# A minibinder against a SpoVT-AbrB domain-containing protein

A lone tryptophan sat in a loop at one side of our site, next to a set of largely hydrophobic strands. It belonged to a SpoVT-AbrB domain-containing protein from a marine sediment metagenome, and the sequence we'll look at may be just one domain of that protein.

Target: MRPQDPDDLNKIATGALRSMELSGYDYPIRKLRRSGDVCCVTLPLQVRGFLELRGGDWLTFGSTRWSGVVAFVKVTADQYECIAADGRKDFRKLARKVQGKKGGVRVSVPPAIREILSAKVGDFLMFGLGPRASMITIAAIKGGGDSAGSRRTG

The starting binder, a helical protein of 67 residues: MTREERRKVSRHFRKLRRAKNSSELRRAVEEAKAQGRSKELIKILLRRVAVDKPEKGKIVEEALKEL

Co-folded model of the target and the binder:
């Protein structure tokens, strides 16, 4: 019996998750909704599974070099406390605690991130994998549809 | 957006993402245009492809210039 190379097992697992995302069996597009003074989005099941999200986890958001595309990663509650204790104000503004129970999991989207996305209540966020392990990307799609709404007159 | 429209957008993204060269990428862009997708949507999908597949950054930039 030969030993298993951990890097090979990680490559296999990552490839399988990317293949699942590419299949399109899940709809990685979710509506941005108002919840009181904040705007929230439900996290797709594949995103929650890919990140292995648990109660008390956090997401931290950041821009990418591509206009209108934002990335986020998971930060555990312990990691959040360590980073937040360092006093970084920009980190706390871009981190959001994951909310909900076993029926659904959602997160609020920070105002600065909504500005980068040009996203408003009623728009949709399309999720995808990023170039790094455990990174998720999002971009906004207008909620009013892709076609002009004018009616032709007869 | 309806559920079916979201499925169609995801299919457009997958076709753009799977394109191996400029010719295939342009074909996928023209297909999305033919189905009524806005310039803004196509730009966002192209940028997402470039984030997901950095090696395609050059052909994505070329496609963005042509929109």
């Amino acid at each position: 019996m030969r030993p298993q190379d951990p890097d090979d097992l990680n490559k296999i697992a990552t490839g399988a998750l990317r293949s699942m995302e590419l299949s399109g069996y899940d709809y990685p597009i979710r509506k941005l909704r108002r919840s009181g003074d904040v705007c929230c989005v439900t996290l797709p099941l594949q995103v929650r599974g890919f990140l292995e999200l648990r109660g008390g986890d956090w997401l931290t958001f950041g821009s990418t070099r591509w206009s209108g595309v934002v990335a986020f990663v998971k930060v555990t509650a312990d990691q959040y406390e360590c980073i937040a204790a360092d006093g970084r104000k920009d980190f706390r503004k871009l981190a959001r605690k994951v909310q909900g129970k076993k029926g659904g999991v959602r997160v609020s989207v920070p105002p600065a991130i909504r500005e980068i996305l040009s996203a408003k209540v009623g728009d949709f966020l399309m999720f995808g994998l990023g170039p790094r392990a455990s990174m998720i990307t999002i971009a906004a799609i207008k909620g009013g549809g892709d076609s002009a709404g004018s009616r032709r007159t007869g | 957006m309806t559920r079916e429209e979201r499925r169609k957008v995801s299919r457009h993204f997958r076709k753009l993402r799977r394109a191996k060269n400029s010719s295939e990428l342009r074909r996928a862009v023209e297909e999305a245009k033919a189905q009524g997708r806005s310039k803004e949507l196509i730009k966002i999908l192209l940028r997402r492809v470039a984030v997901d597949k950095p090696e395609k950054g050059k052909i994505v930039e070329e496609a963005l210039k042509e929109l």

Every structure here, and every effect on binding, was predicted by computation and not measured. Each trial put one mutation into the binder and compared the result with the reference, meaning the best design up to that point.

## Helix 3 and the tryptophan loop

Trial 1 was Ala50Asn, in helix 3. The starting binder could not be placed reliably on the target, so the alanine had no contacts we could trust. The variant's predicted affinity came out behind the reference. Its placement was uncertain too, leaving no contacts to explain the loss.

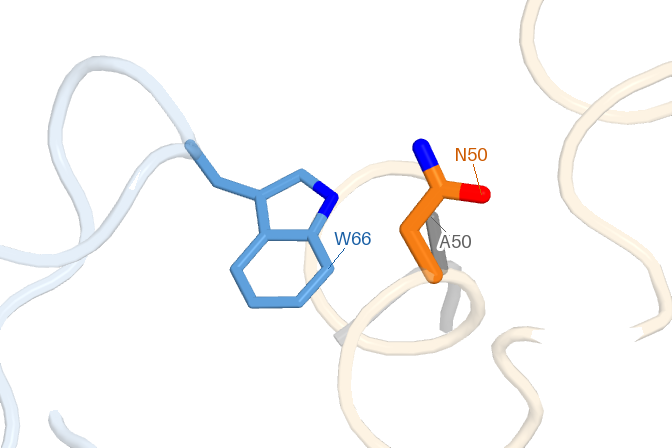
Ala50Asn near target Trp66, with the old side chain in gray, the new one in orange and the target in blue. Throughout, dashed lines are the polar contacts of just the one model drawn; the discussion ignores those that don't recur across predictions.

Trial 2 moved one residue along to Val51Ala, where the valine's partners were likewise unknown. From what the model said, this likely enhanced binding. The binder now had a credible position, with Ala51 against the target's Trp66 and Val69. Trimming the side chain may have let the helix settle against that loop. This design became the reference.

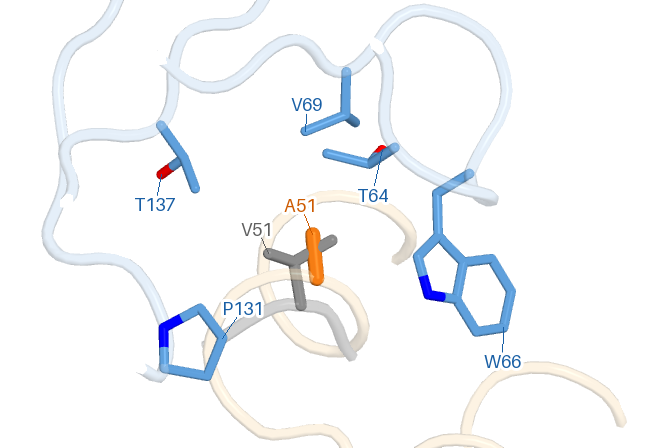
Val51Ala with target Thr64, Trp66, Val69, Pro131 and Thr137.

## The binder's amino-terminal end

Trial 3 was Arg6Lys, in helix 1, where the arginine rested against the target's Ile29. With this mutation applied, predicted binding went up sharply. The lysine kept that contact, hydrogen-bonded to the backbone of Ile29 and also reached target Phe124. The charge was unchanged, so the gain may have come from a better fit against those two hydrophobic residues. Lys6 joined Ala51 in the reference.

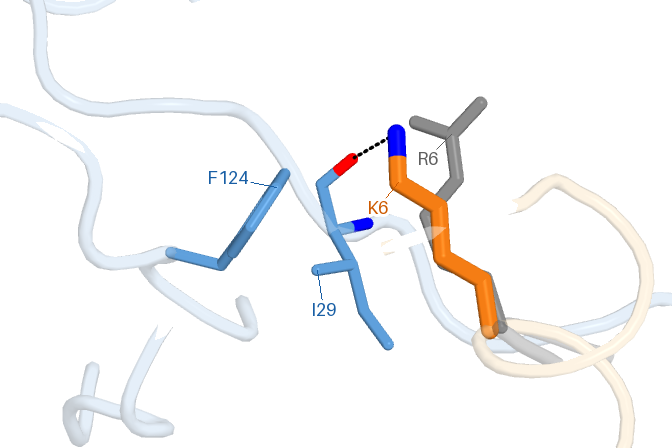
Arg6Lys with target Ile29 and Phe124.

Trial 4, Met1Phe, replaced a methionine that lay against the target's Phe124. When the swap was made, computed binding went down a long way. The ring touched both Phe124 and Ile141 on the target, but the hydrogen bond from binder Lys6 disappeared. Perhaps the rigid ring disturbed the seating of helix 1.

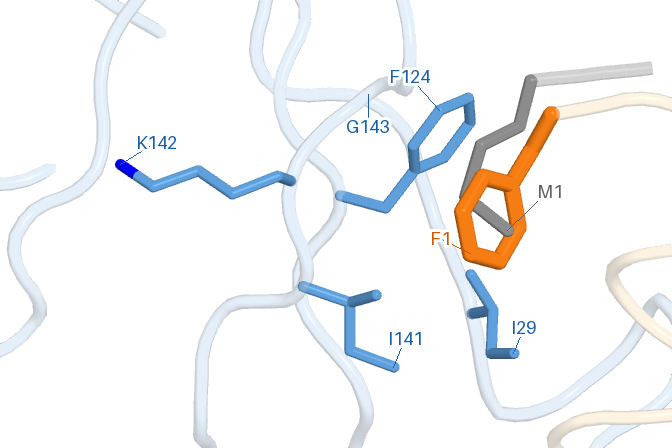
Met1Phe with target Ile29, Phe124, Ile141, Lys142 and Gly143.

## Around Trp66, and across to Tyr27

Trial 5 was Ala51Glu, at the alanine touching the target's Trp66 and Val69. Set against the reference, its predicted affinity came out far behind. The glutamate kept both partners and added target Thr64, but it probably forced bulk and charge into a tight, mostly nonpolar spot.

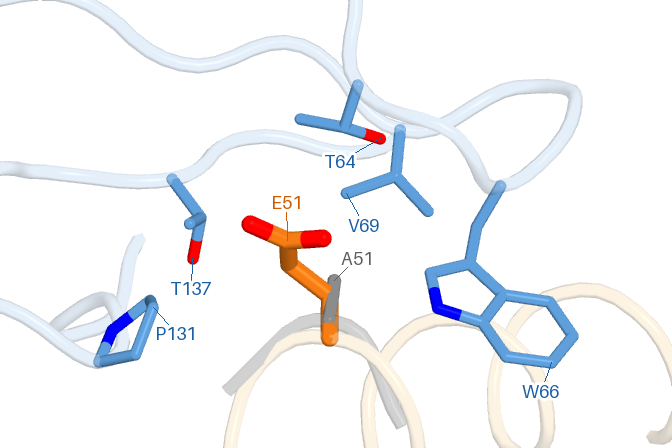
Ala51Glu with target Thr64, Trp66, Val69, Pro131 and Thr137.

Trial 6, Leu64Tyr, changed a helix 4 leucine that only grazed the target's Trp66. According to the model, it likely diminished binding greatly. The tyrosine found no lasting partner on the target. Binder Arg47 gained a hydrogen bond to the backbone of target Ser67 while binder Lys6 lost its own, which suggested that the larger side chain had shifted the whole binder.

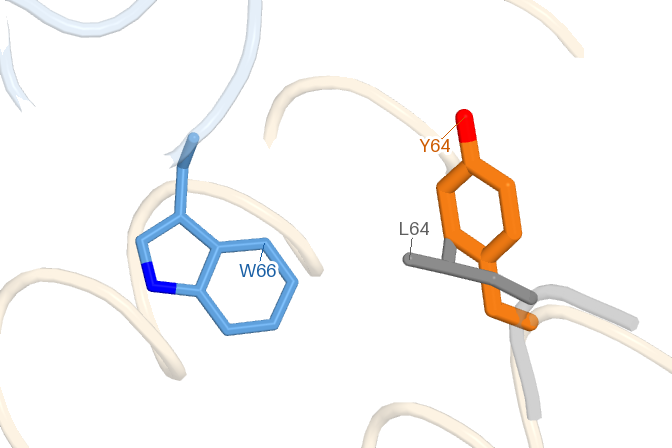
Leu64Tyr beside target Trp66.

Trial 7 was Ala50Val, and in this reference the alanine sat against the target's Trp66. With valine in place, predicted binding fell steeply, and the binder no longer had a dependable position. A side chain that branches so close to the backbone may have left the tryptophan too little room.

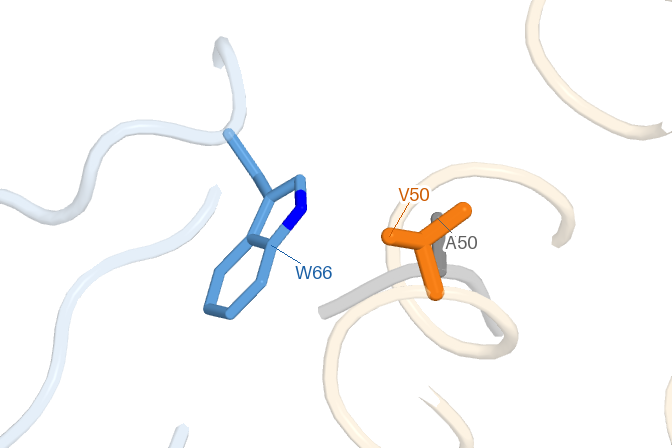
Ala50Val beside target Trp66.

Trial 8 was Glu61Ile, in helix 4. The glutamate formed a salt bridge with the target's Arg65 and leaned on Trp66. When it was replaced, computed binding stayed about where it was, and the reference stood. Isoleucine gave up the salt bridge but still touched the tryptophan, so the charge pair may have been worth little.

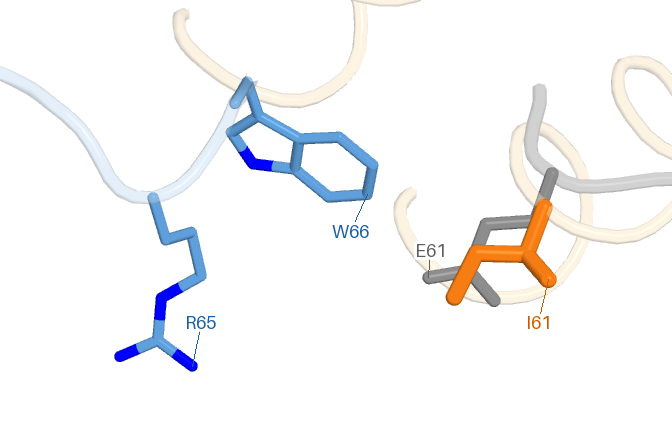
Glu61Ile with target Arg65 and Trp66.

Trial 9, Phe13Pro, took us to helix 1 and a ring that contacted the target's Tyr27 and Met126. Predicted affinity came out far below the reference, and the binder's placement became uncertain. Proline both removed the ring and would be expected to distort the helix, and we couldn't separate those effects.

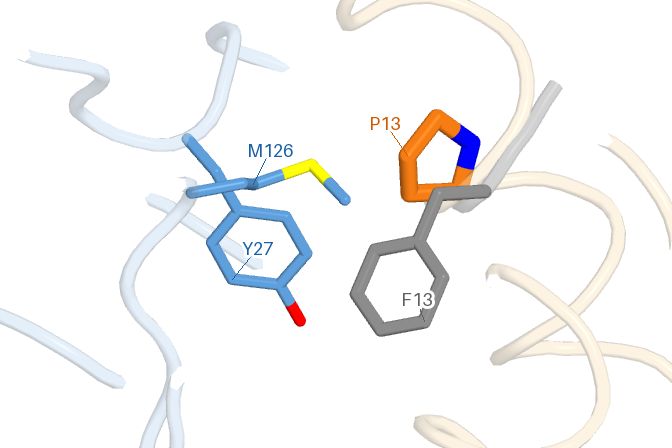
Phe13Pro with target Tyr27 and Met126.

Trial 10 was Ala50Ile, again at the alanine beside the target's Trp66. The model said this likely weakened binding severely, and it gave no reliable placement. Asparagine, valine and isoleucine had now all lost to alanine here. Since polar and nonpolar replacements both suffered, size seemed the likeliest reason.

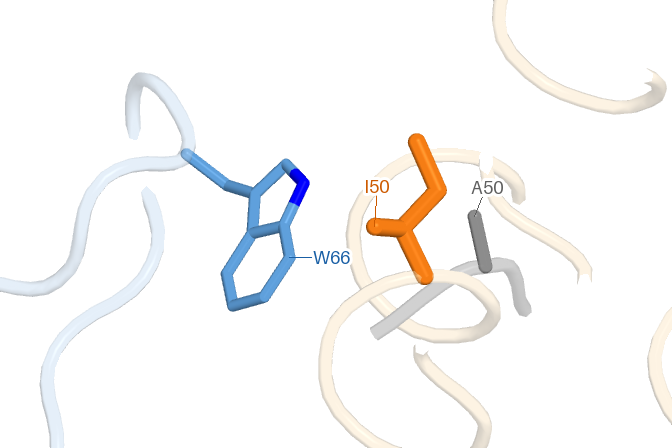
Ala50Ile beside target Trp66.

## The target's strands and the rim of the site

Trial 11 was Arg48Met, in helix 3. The arginine lay across the target's Met126 and Ala139 and hydrogen-bonded to the backbone of Met126. With the mutation applied, predicted binding rose substantially. Methionine kept both neighbors and added the target's Val69, Phe127 and Ile138. A flexible, uncharged side chain probably suited this hydrophobic patch better than a charge that had to shed water to enter it.

The rest of the interface adjusted as well. Binder Arg7, Leu45 and Asp52 picked up the target's Tyr27, Met126 and Gly128, respectively. Meanwhile binder Lys6 lost its backbone hydrogen bond, Phe13 left target Tyr27, and Ala51 left target Val69. Met48 was carried forward in the new reference.

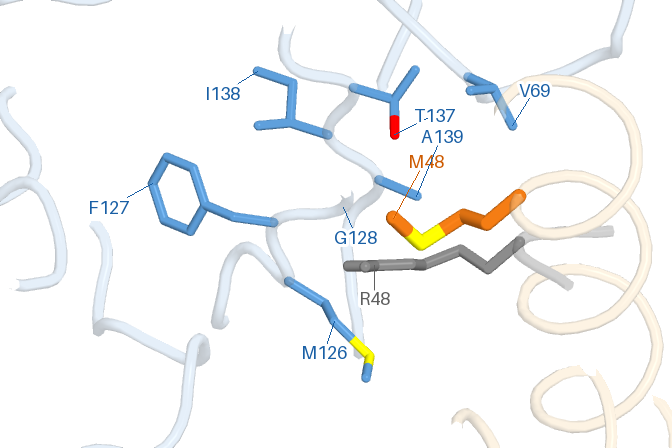
Arg48Met with target Val69, Met126, Phe127, Gly128, Thr137, Ile138 and Ala139.

Trial 12, Leu16Met, changed a helix 1 residue that made no consistent contact with the target. Computed binding stayed put. The methionine found no steady partner either, as we might expect of a mild swap away from the interface.

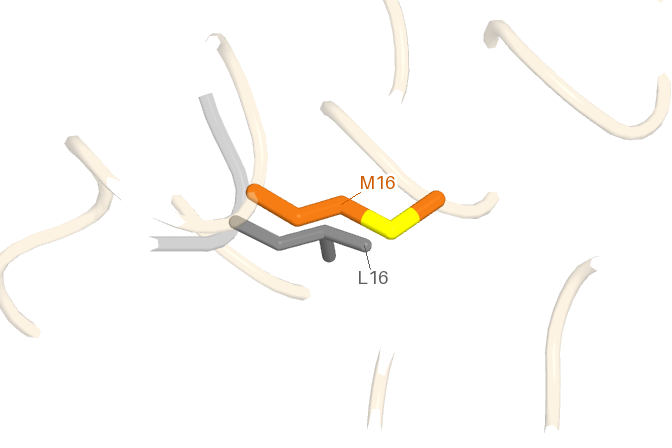
Leu16Met, with no target residue near enough to be drawn.

Trial 13 was Lys53Leu, at a loop lysine that also lacked a regular partner on the target. Its predicted affinity came out about even with the reference. The leucine reached target Asn10, but a nonpolar touch on a polar residue outside the main site apparently added little.

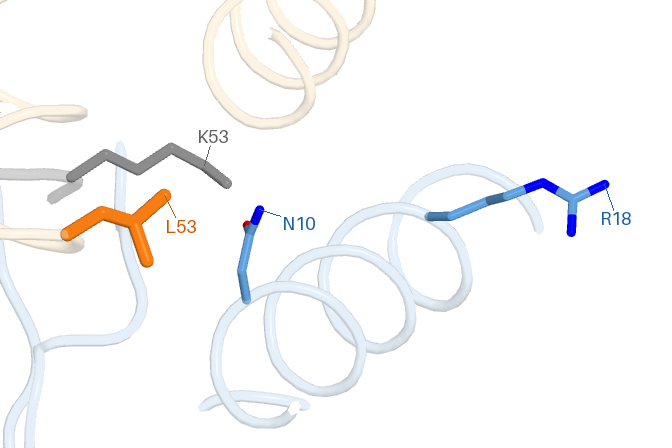
Lys53Leu with target Asn10 and Arg18.

Trial 14, Val9Ile, enlarged a helix 1 side chain that met the target's Ile29. From what the model said, it likely had no real effect on binding. Isoleucine met the same residue, so the extra carbon seemed to be tolerated without being useful.

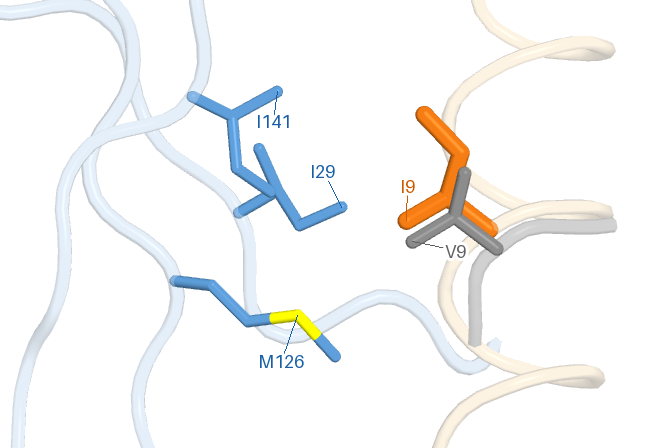
Val9Ile with target Ile29, Met126 and Ile141.

Trial 15 was Arg17Lys, where the arginine hydrogen-bonded to the backbone of the target's Leu129. With lysine there, predicted binding stayed flat. It preserved that bond and added a salt bridge to target Glu21. Such pairs often yield little at a wet edge, which may be what happened here.

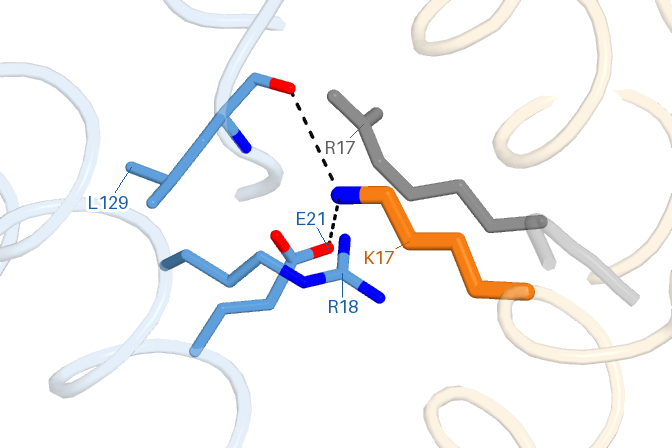
Arg17Lys with target Arg18, Glu21 and Leu129.

Trial 16 was Lys6Phe. By now the lysine lay against the target's Tyr27, Ile29 and Phe124. When the ring went in, computed binding hardly moved. Phenylalanine kept Ile29 and Phe124, while binder Ser10 gained hydrogen bonds to the backbone of target Asp26 and Tyr27. Binder Phe13 regained Tyr27, but Arg7 lost it, and Met48 lost target Phe127. These changes may have canceled out, and nonpolar contact at position 6 seemed to matter more than charge.

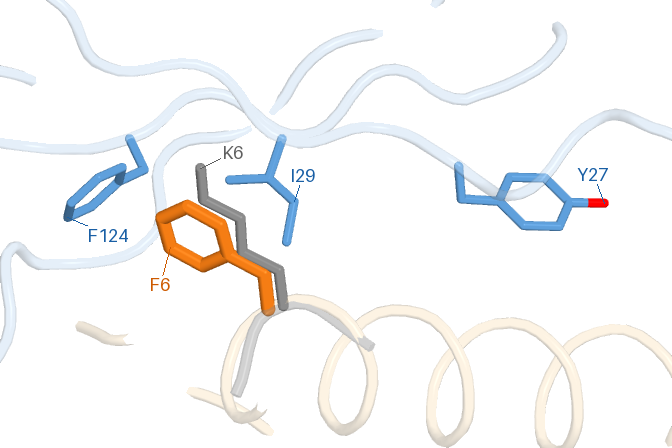
Lys6Phe with target Tyr27, Ile29 and Phe124.

## Back at the tryptophan loop

Trial 17, Glu61Leu, replaced the glutamate that paired with the target's Arg65 and touched Trp66. Predicted affinity came out roughly level with the reference. Leucine kept only the tryptophan contact, and binder Arg7 slipped off target Tyr27. As with isoleucine, the salt bridge looked dispensable, at least when a hydrophobic side chain took its place.

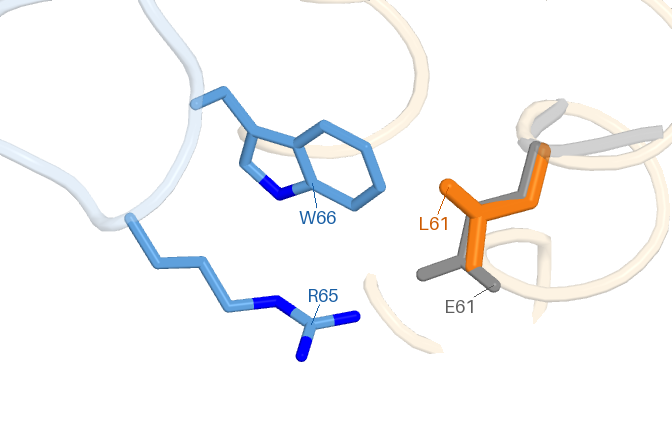
Glu61Leu with target Arg65 and Trp66.

Trial 18 was Ala51Val, restoring the original residue where alanine now touched only the target's Trp66. The model said this likely diminished binding. Valine contacted the target's Thr64, Trp66, Val69 and Thr137, and binder Val60 and Leu64 also met Trp66, but binder Asp52 lost target Gly128. Despite the added contacts, the extra bulk may have propped helix 3 away from the strands.

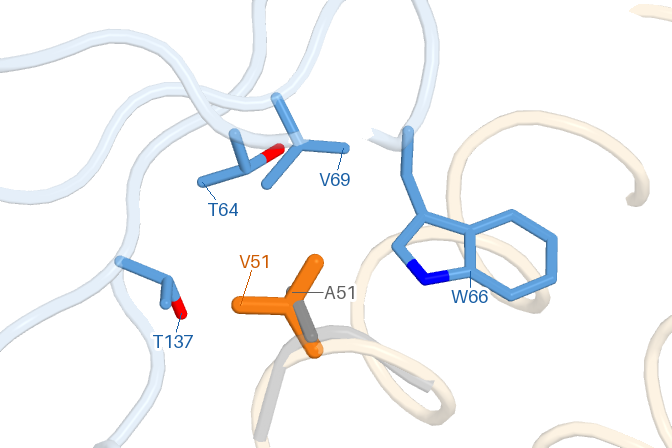
Ala51Val with target Thr64, Trp66, Val69 and Thr137.

## The whole interface

The best design overall was Arg6Lys/Arg48Met/Val51Ala. It had a confidently modelled interface and was predicted to bind far better than the start.

Its sequence: MTREEKRKVSRHFRKLRRAKNSSELRRAVEEAKAQGRSKELIKILLRMVAADKPEKGKIVEEALKEL

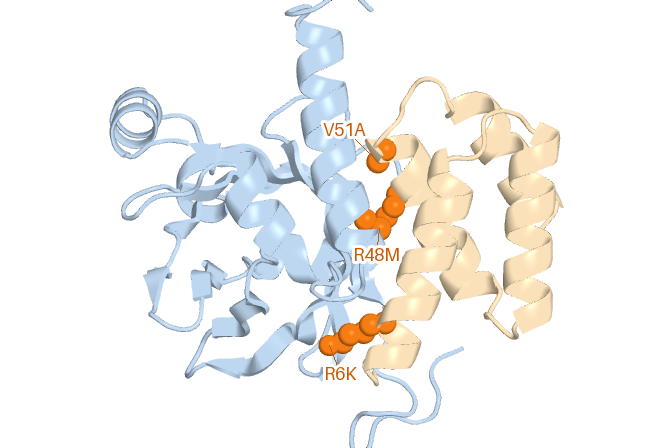
The final complex, with the target in pale blue, the binder in pale orange and the side chains that differ from the start as orange spheres.

So what did this target want? In helix 3, the predictions favored a flexible hydrophobic side chain at position 48, covering the target's Val69, Met126, Phe127, Ile138 and Ala139. They favored alanine at both 50 and 51, against target Trp66. Around these, binder Leu41, Ile44, Leu45, Arg47 and Asp52 extended the contact surface, though none was tested.

In helix 1, they favored a side chain at position 6 that could reach the target's Ile29 and Phe124, with lysine and phenylalanine serving about equally. Binder Phe13 lay against target Met126, and Arg7 and Ser10 against target Tyr27. Positions 9, 16, 17, 53 and 61 tolerated the substitutions tried, without predicted gain.

The things to avoid, on these predictions, were anything larger than alanine at 50 or 51, arginine at 6 or 48, proline at 13, and the aromatic replacements at 1 and 64. Above all, the predictions favored leaving room for the target's tryptophan and meeting its hydrophobic strands with nonpolar side chains.